User: The target is the putative PTS IIA-like nitrogen-regulatory protein PtsN from Hippea, possibly just one domain of it, and the design is a 63-residue minibinder.

Target: MKENRITDFINTVKLNINCKEKFECLKKMAEYLAKENNLNSEDVFSLLMAREKFGSTAVGGYFALPHAKMDSLSKLICGIFTTEEPIDFGSLDGVPSQIFLVVLAPSSKPSILLKALAKAAKIFKDNQLKERIISEKDKEKVIEFIKNKEEELKKG

Starting design: MPLSPAEQERANRARAIRPMLDIGSDPRFWQLDANSDEAFRRFEASLSPEGQRKVAFIRKYFI

Folding the sequences together gives this model.
């Protein structure tokens, strides 16, 4: 319908999170996402951690895609996060992660998770976009940057 | 030197990134209803055998 952009599902934005290591950062992201969406923080963290332990969701170039399926959801829920410091998230390129798109998807709709992750991978391949987001302090501008990039890719 | 099973699994997970970028290069991908599981399944079924293998690889190793 009208909700075709990944930004239509981002309802949580927290910039410059103060965390030092992978699972500490993931816990804070889970807490923020759960609070904004009236979810149980421990449930969200457990699901994200379980997926992460099977293999890193870092896709390289300072970007990671923590994700999980969750039985209680009927639609995608996304949060965009940056950290104060680059975090070793286990990327094969050896580059730490500093931008995170956390994606929770309904267990009943597994294909929309794959679609969201593939969109995000394509959007966040753009290094200039990532540099602007890492240095940005305005949540609304971060959303606008992502939205504009997605519109560019859609046209082309 | 052959990779151990664990090393091969890590390599496969990293290799899922390229297929994700590839399906994002198809213009039809960006037109799909974001909330429709069925729309994506139809898109997947419309791909060449190679395209279908890319989606299957993502499902197996990154999802």
């Amino acid at each position: 319908m009208k909700e075709n952009r990944i930004t239509d599902f981002i309802n949580t934005v927290k910039l410059n999170i103060n965390c030092k290591e992978k699972f500490e950062c993931l816990k804070k992201m889970a807490e923020y996402l759960a609070k904004e969406n009236n979810l149980n923080s421990e449930d969200v963290f457990s699901l994200l951690m379980a997926r992460e332990k099977f293999g890193s969701t870092a896709v390289g170039g300072y970007f990671a895609l923590p994700h999980a399926k969750m039985d209680s959801l009927s639609k995608l829920i996304c949060g965009i996060f940056t950290t104060e410091e680059p975090i070793d998230f286990g990327s094969l390129d050896g580059v730490p992660s500093q931008i995170f798109l956390v994606v929770l998807a309904p267990s009943s709709k597994p294909s929309i998770l794959l679609k969201a992750l593939a969109k995000a991978a394509k959007i966040f391949k753009d290094n200039q976009l990532k540099e602007r987001i890492i240095s940005e302090k305005d949540k609304e501008k971060v959303i606008e940057f992502i939205k504009n990039k997605e519109e560019e890719l859609k046209k082309g | 030197m052959p990779l151990s099973p664990a090393e091969q699994e890590r390599a496969n997970r990293a290799r899922a990134i390229r297929p994700m970028l590839d399906i994002g290069s198809d213009p039809r991908f960006w037109q799909l209803d974001a909330n429709s599981d069925e729309a994506f399944r139809r898109f997947e079924a419309s791909l060449s055998p190679e395209g279908q293998r890319k989606v299957a690889f993502i499902r197996k190793y990154f999802i």

How does the design sit?

Expert: All structures and binding outcomes here are computed, not measured. The binder lies along a lysine-rich target helix running from P110 to K125. Binder M20, F29, W30 and F40 rest against that helix, and D37 hydrogen-bonds to its first turn. The loop before D37 reaches the target's N-terminal region, while binder F62 and I63 bond through their backbone to target R51 and H67.

User: Weaker or stronger in the model: the binder with F to W at position 62?

Expert: Neither, by prediction. The larger ring keeps the backbone bonds to target R51 and H67 and still touches T57 and V59, but loses L65 and L117. The starting design remains the current lead.

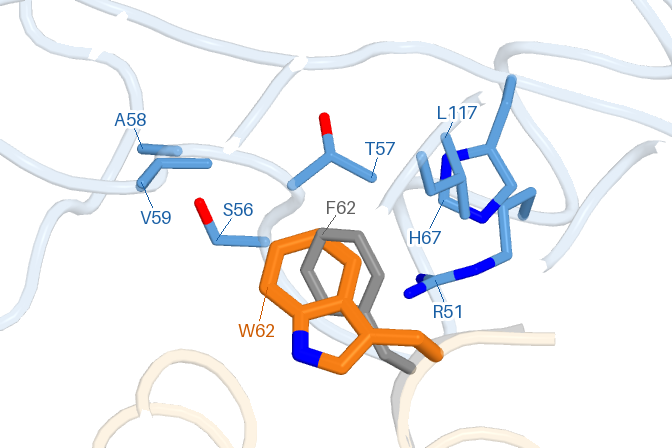
F to W at position 62 near target R51, V59 and H67, with the old side chain gray, the new one orange and target residues blue. Here and below, any dashes link polar atoms that lie close in one sampled model; the text goes by what most predictions agree on, which may be fewer bonds.

User: Compare the current lead with a mutant carrying R to Q at position 18 and F to L at position 29. Which is predicted to bind more tightly?

Expert: The mutant has the predicted advantage, and becomes the current lead. Position 18 has no lasting hold on the target either way. Binder L29 keeps target K115 and K119 but gives up A118. The contacts don't explain the gain, and neither change can be credited alone.

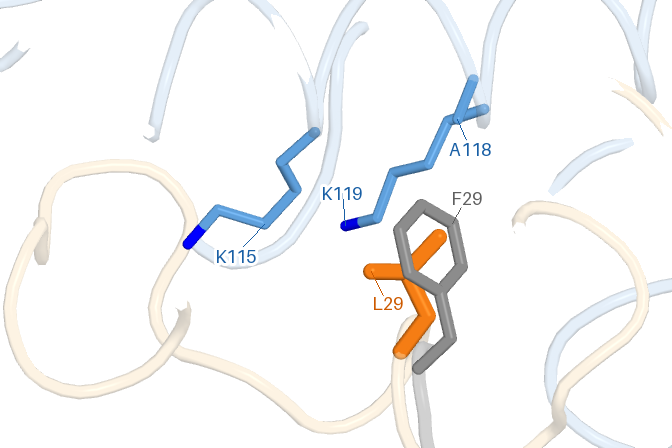
F to L at position 29, with target K115, A118 and K119.

User: Do N to D at position 35, D to E at position 37 and I to V at position 63 make a better or worse binder?

Expert: Neither; it stays comparable in the model and is not kept. Binder D35 trades target K75 and K109 for F9 and I112. E37 preserves the bonds to the backbone of target S111 and I112, and V63 still meets L113 and L114, so similar chemistry seems to suffice.

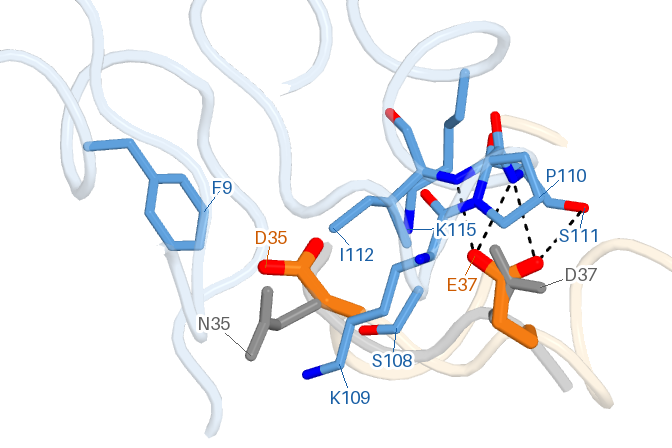
D to E at position 37 and N to D at position 35, with target F9, K109, S111 and I112.

User: Is the binder expected to be weaker or stronger with A to G at position 34?

Expert: Neither is predicted, so the current lead stays. Binder A34 touches target N4 and F9 and bonds backbone to backbone with E3, whereas glycine only grazes N4 and K115. Those alanine contacts appear dispensable.

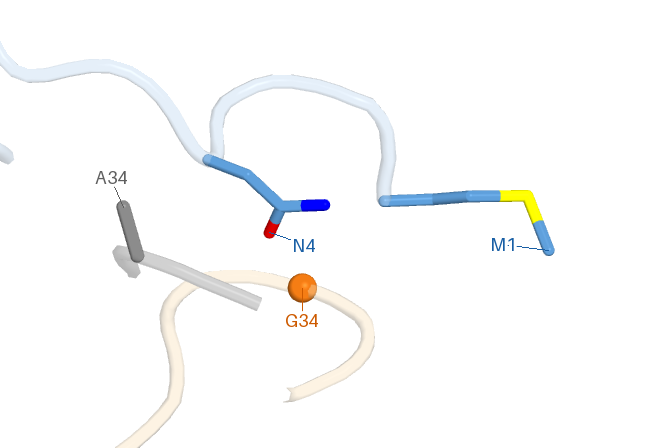
A to G at position 34 near target M1 and N4, with the old binder overlaid on the new pose.

User: Which is expected to bind more tightly, the current lead or a mutant with I to V at position 17 and I to L at position 63?

Expert: Neither; they look equivalent in the predictions, and the current lead stands. Binder V17 still touches target V59. L63 loses the backbone bonds to target R51 and H67 but stays against L113 and L114, which may matter more.

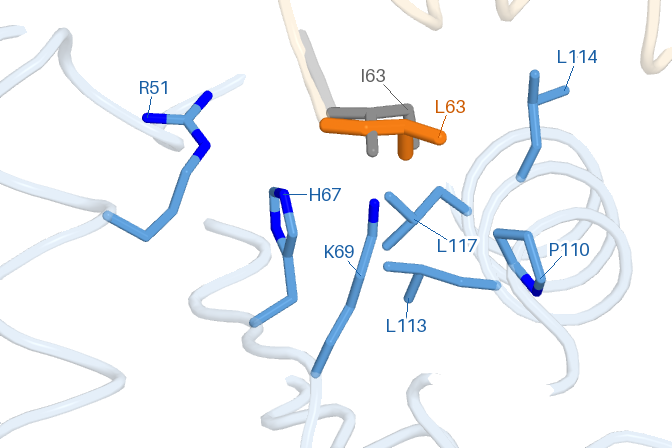
I to L at position 63, with target R51, H67, L113 and L114.

User: Better or worse with R to Q at position 10, G to R at position 24 and R to K at position 41?

Expert: A far worse binder is predicted, so these are dropped. Binder Q10 loses a faint contact with target L92, and K41 skims S111 as before. R24 reaches target A118, A121, K122 and K125, bringing its positive charge close to K125. Repulsion is plausible, though this change is not isolated.

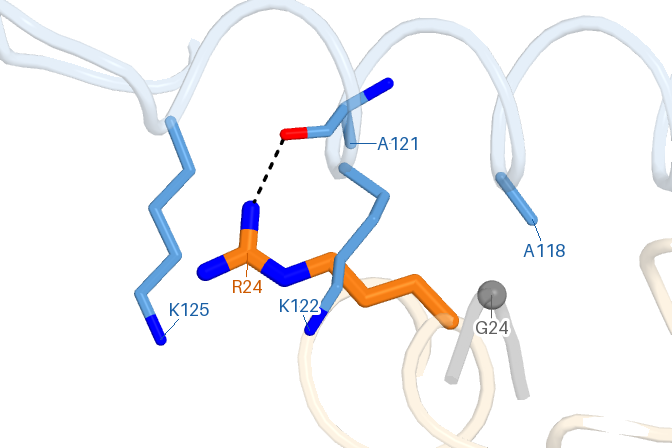
G to R at position 24, with target A118, A121, K122 and K125.

User: Is the prediction weaker or stronger with I to Y at position 17?

Expert: Neither, as modelled, and it is not kept. The tyrosine retains target V59 and adds a bond to the backbone of A121, but binder L21 loses touch with A121. The swap may simply even out.

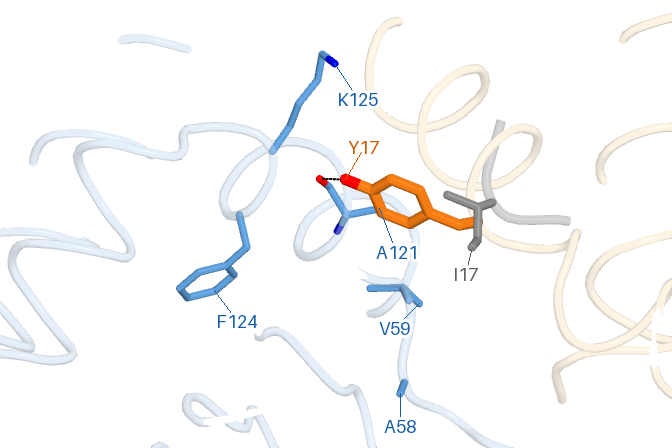
I to Y at position 17, with target V59, A121 and K125.

User: Compare W to F at position 30, F to W at position 40 and I to Y at position 63, taken together, with the current lead. Which is modelled as tighter?

Expert: The current lead, by a wide predicted margin. Binder F30 keeps the tryptophan's partners, and W40 still meets target S111, L114 and K115. Y63 exchanges the backbone bond to target R51 for a bond to the backbone of P110. Such similar contacts leave the drop unexplained, although the larger rings may fit poorly.

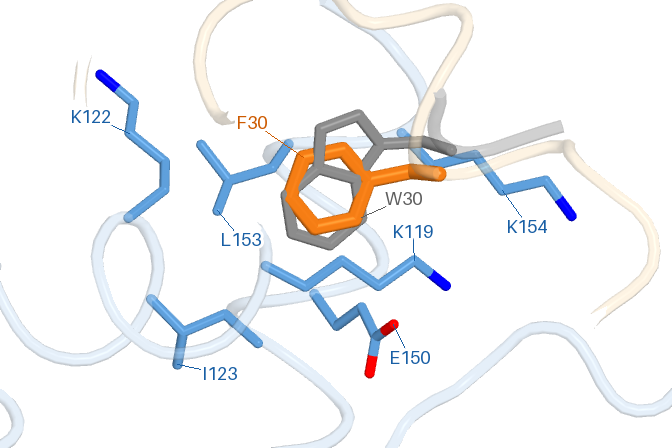
W to F at position 30, with target K119, K122, I123 and L153.

User: Does L to W at position 21 make this a better or worse binder?

Expert: Neither; predicted binding is comparable, and leucine stays. Both side chains lie against target A121 and K125. Tryptophan adds a bond to the A121 backbone without evident benefit.

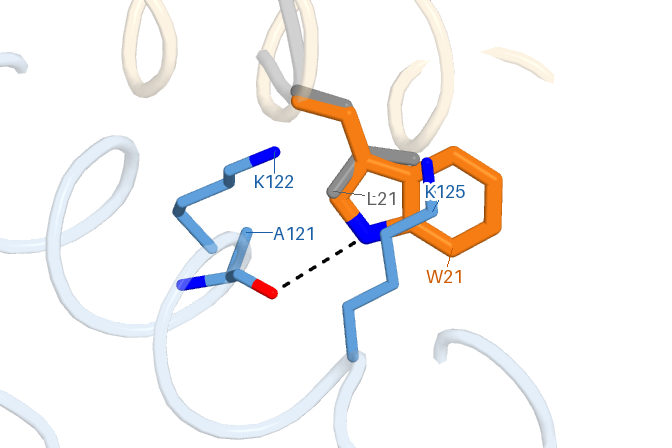
L to W at position 21, with target A121, K122 and K125.

User: Weaker or stronger, as computed: E to V at position 9, D to G at position 37 and I to L at position 63?

Expert: Much weaker in the prediction, and discarded. Binder V9 loses a glancing contact with target F54, and L63 behaves as in the earlier, comparable mutant. G37 loses the bonds to the backbone of target S111 and I112. An acidic side chain suits the free NH groups at the start of a helix, so I suspect that loss most.

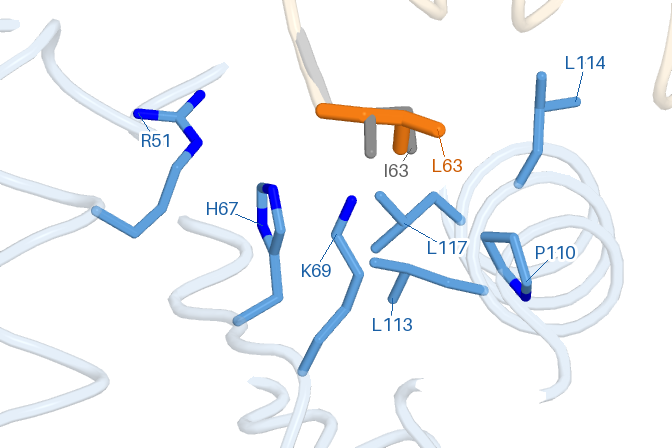
I to L at position 63, with target H67, L113 and L114.

User: Which is predicted to bind more tightly, the current lead or a mutant with A to L at position 14, A to S at position 34 and R to Y at position 59?

Expert: The current lead is expected to, and stays. Binder L14 still touches target L92, while Y59 adds P110 and a bond to S111. S34 loses target E3 and F9, but so does glycine without a penalty, so the cause is unclear.

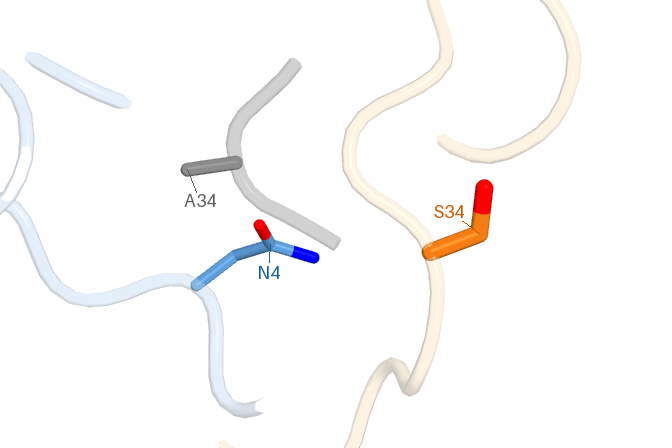
A to S at position 34 near target N4, with the old binder overlaid on the new pose.

User: Is it a better or worse binder with L to Q at position 21, G to A at position 24 and A to Q at position 39?

Expert: Better, according to the model, and this becomes the current lead. Binder Q21 keeps target A121 and K125, and position 39 stays off the interface. A24 settles against target A118 and K122, which glycine only brushes, and binder M20 regains A118 and A121. Alanine may fill a small gap and steady its helix, but the changes share the credit.

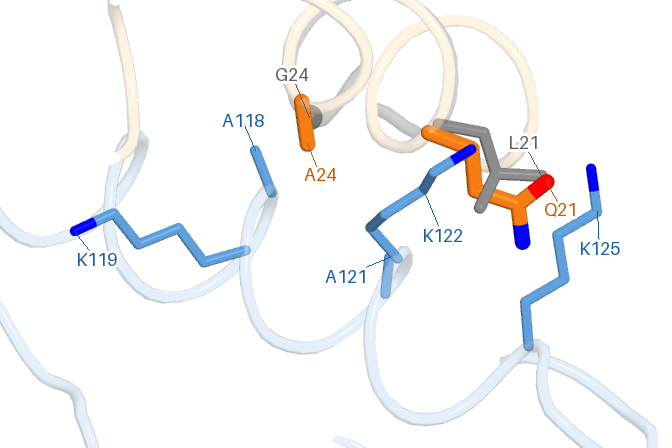
L to Q at position 21 and G to A at position 24, with target A118, A121, K122 and K125.

User: Weaker or stronger in the model with W to V at position 30 and I to Y at position 63?

Expert: Far weaker by prediction, so neither is kept. Binder W30 spans target K119, K122, I123, E150, L153 and K154, whereas valine reaches only K154. Losing that broad surface probably hurts. Y63 gains contacts, yet it appears in another mutant predicted to be much weaker and could also contribute.

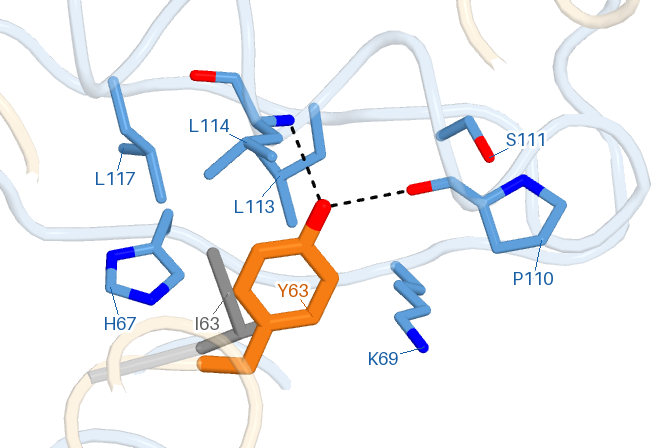
I to Y at position 63, with target P110, L113, L114 and L117.

User: Set R to L at position 13, A to W at position 34 and R to S at position 41 against the current lead. Which is expected to be tighter?

Expert: The current lead holds the predicted advantage. Binder L13 loses the arginine's bond to the backbone of target F54, and S41 no longer brushes S111. W34 spreads across target N4, F9, L76 and K119, among others, while binder L32 and N35 lose contacts. Either the lost bond or a crowded loop might outweigh the added surface.

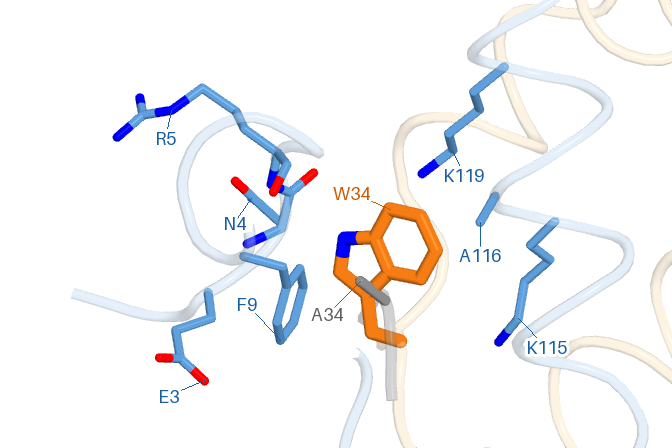
A to W at position 34, with target N4, F9, K115 and K119.

User: Would S to V at position 36 and I to W at position 63 give a better or worse binder?

Expert: A much worse one is predicted, and it is set aside. Binder V36 loses the backbone bond to target K115, though comparable mutants lose it too. W63 extends to target K69 and P110 and drops the bond to R51. Together with the tyrosine mutants, this suggests that large rings fit badly here, without proving it.

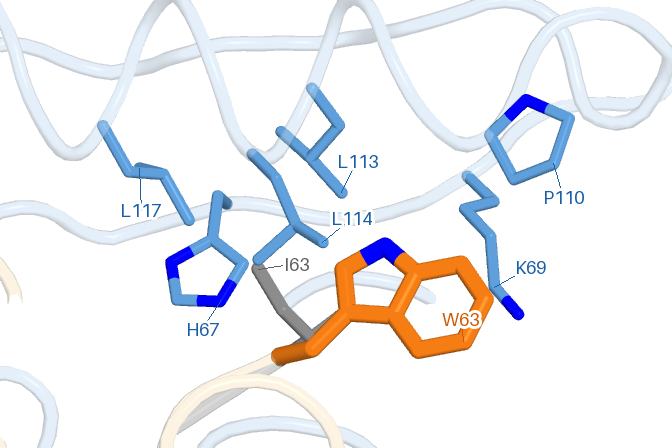
I to W at position 63, with target K69, P110, L113 and L114.

User: Weaker or stronger by prediction: M to R at position 20, D to Y at position 33 and D to S at position 37?

Expert: Far weaker in the model, and not kept. Its placement is too uncertain to read new contacts. In the current lead, binder M20 covers nonpolar target L117, A118 and A121, D33 bonds through its backbone to K115, and D37 caps the target helix. Adding a positive charge and removing acids plausibly suits this lysine-rich surface poorly.

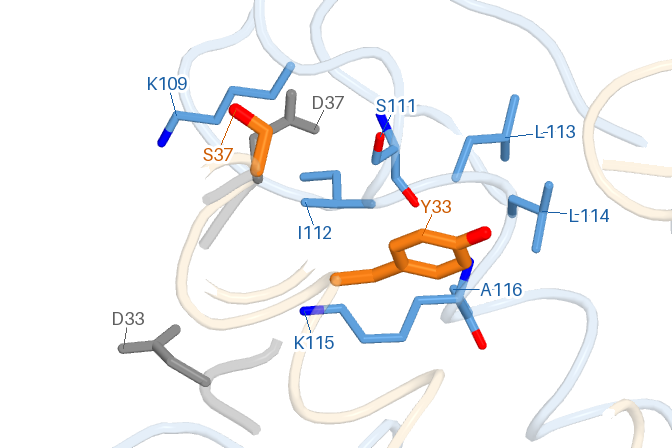
D to S at position 37 and D to Y at position 33 near target S111, I112 and K115, with the mutant overlaid on the earlier design's pose.

User: Which is computed to bind more tightly, the current lead or a mutant with I to Q at position 17, W to M at position 30 and N to L at position 35?

Expert: The current lead, with a large predicted advantage. This mutant also lacks a reliable placement. It replaces the isoleucine against target V59, the broad tryptophan ring, and the asparagine that bonds to the backbone of target L76. Any of these could matter.

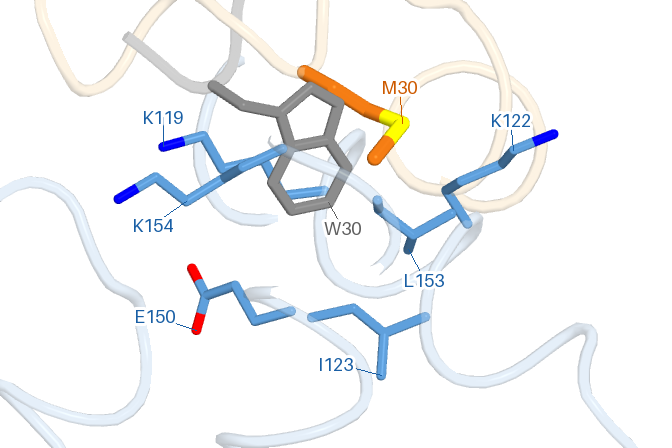
W to M at position 30 near target K119, K122 and L153, with the mutant overlaid on the earlier design's pose.

User: Does P to N at position 19 make the binder better or worse?

Expert: Better, the model predicts, and it becomes the current lead. Neither residue holds any lasting target contact. However, binder R13 shifts from target F54 to bonds with S56 and the G90 backbone, and R10 replaces A14 against target L92. Proline disrupts helical hydrogen bonding, so removing it may let the first helix sit better.

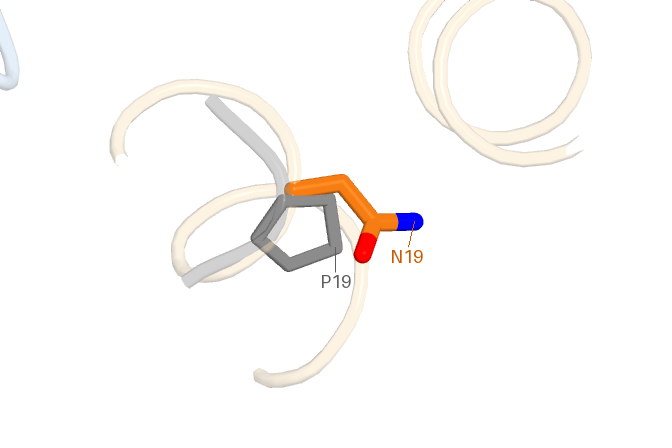
P to N at position 19, with no target residue near enough to draw.

User: Is the binder modelled as weaker or stronger with Q to L at position 21 and D to E at position 37?

Expert: Neither, by prediction, so the current lead stays. Binder L21 meets target A121 and K125 just as glutamine does. E37 keeps the helix-capping bonds and adds contact with target P110, again suggesting that either acid serves.

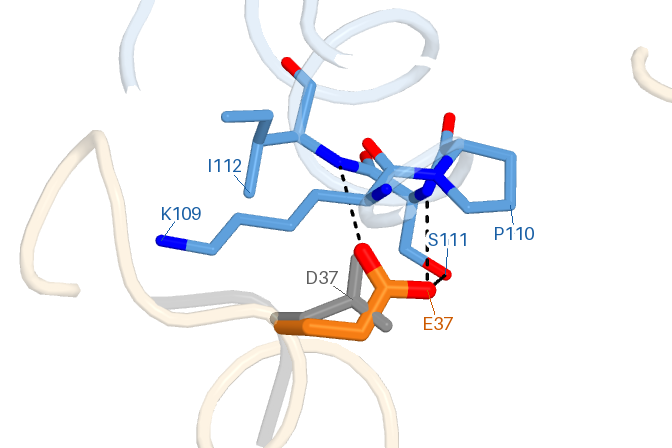
D to E at position 37, with target K109, P110, S111 and I112.

User: Which design is best overall, and what does this target want?

Expert: The best is the current lead: MPLSPAEQERANRARAIQNMQDIASDPRLWQLDANSDEQFRRFEASLSPEGQRKVAFIRKYFI

It carries R to Q at position 18, P to N at position 19, L to Q at position 21, G to A at position 24, F to L at position 29 and A to Q at position 39. It is predicted to bind far better than the starting design, with a confidently modelled interface.

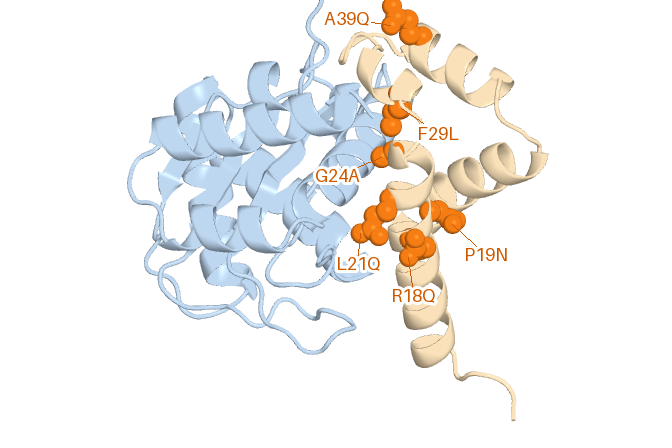
The final complex, with the target pale blue, the binder pale orange and side chains that differ from the start as orange spheres.

The predictions favor an acid at binder position 37 to cap the target helix at S111 and I112, and tryptophan at 30 across target K119, K122, I123 and L153. They favor nonpolar cover along that helix from binder M20, L29 and F40, a small side chain at 24, and a proline-free position 19. The binder's end suits an aromatic at 62 and a branched aliphatic at 63, against target L113 and L114. Binder positions 17 and 21 tolerate variety, and extra contacts there bring no predicted gain.

The things to avoid are less certain, since they come from combined changes: arginine at binder position 20 or 24, large rings at 63, a smaller side chain at 30, and loss of the acid at 37.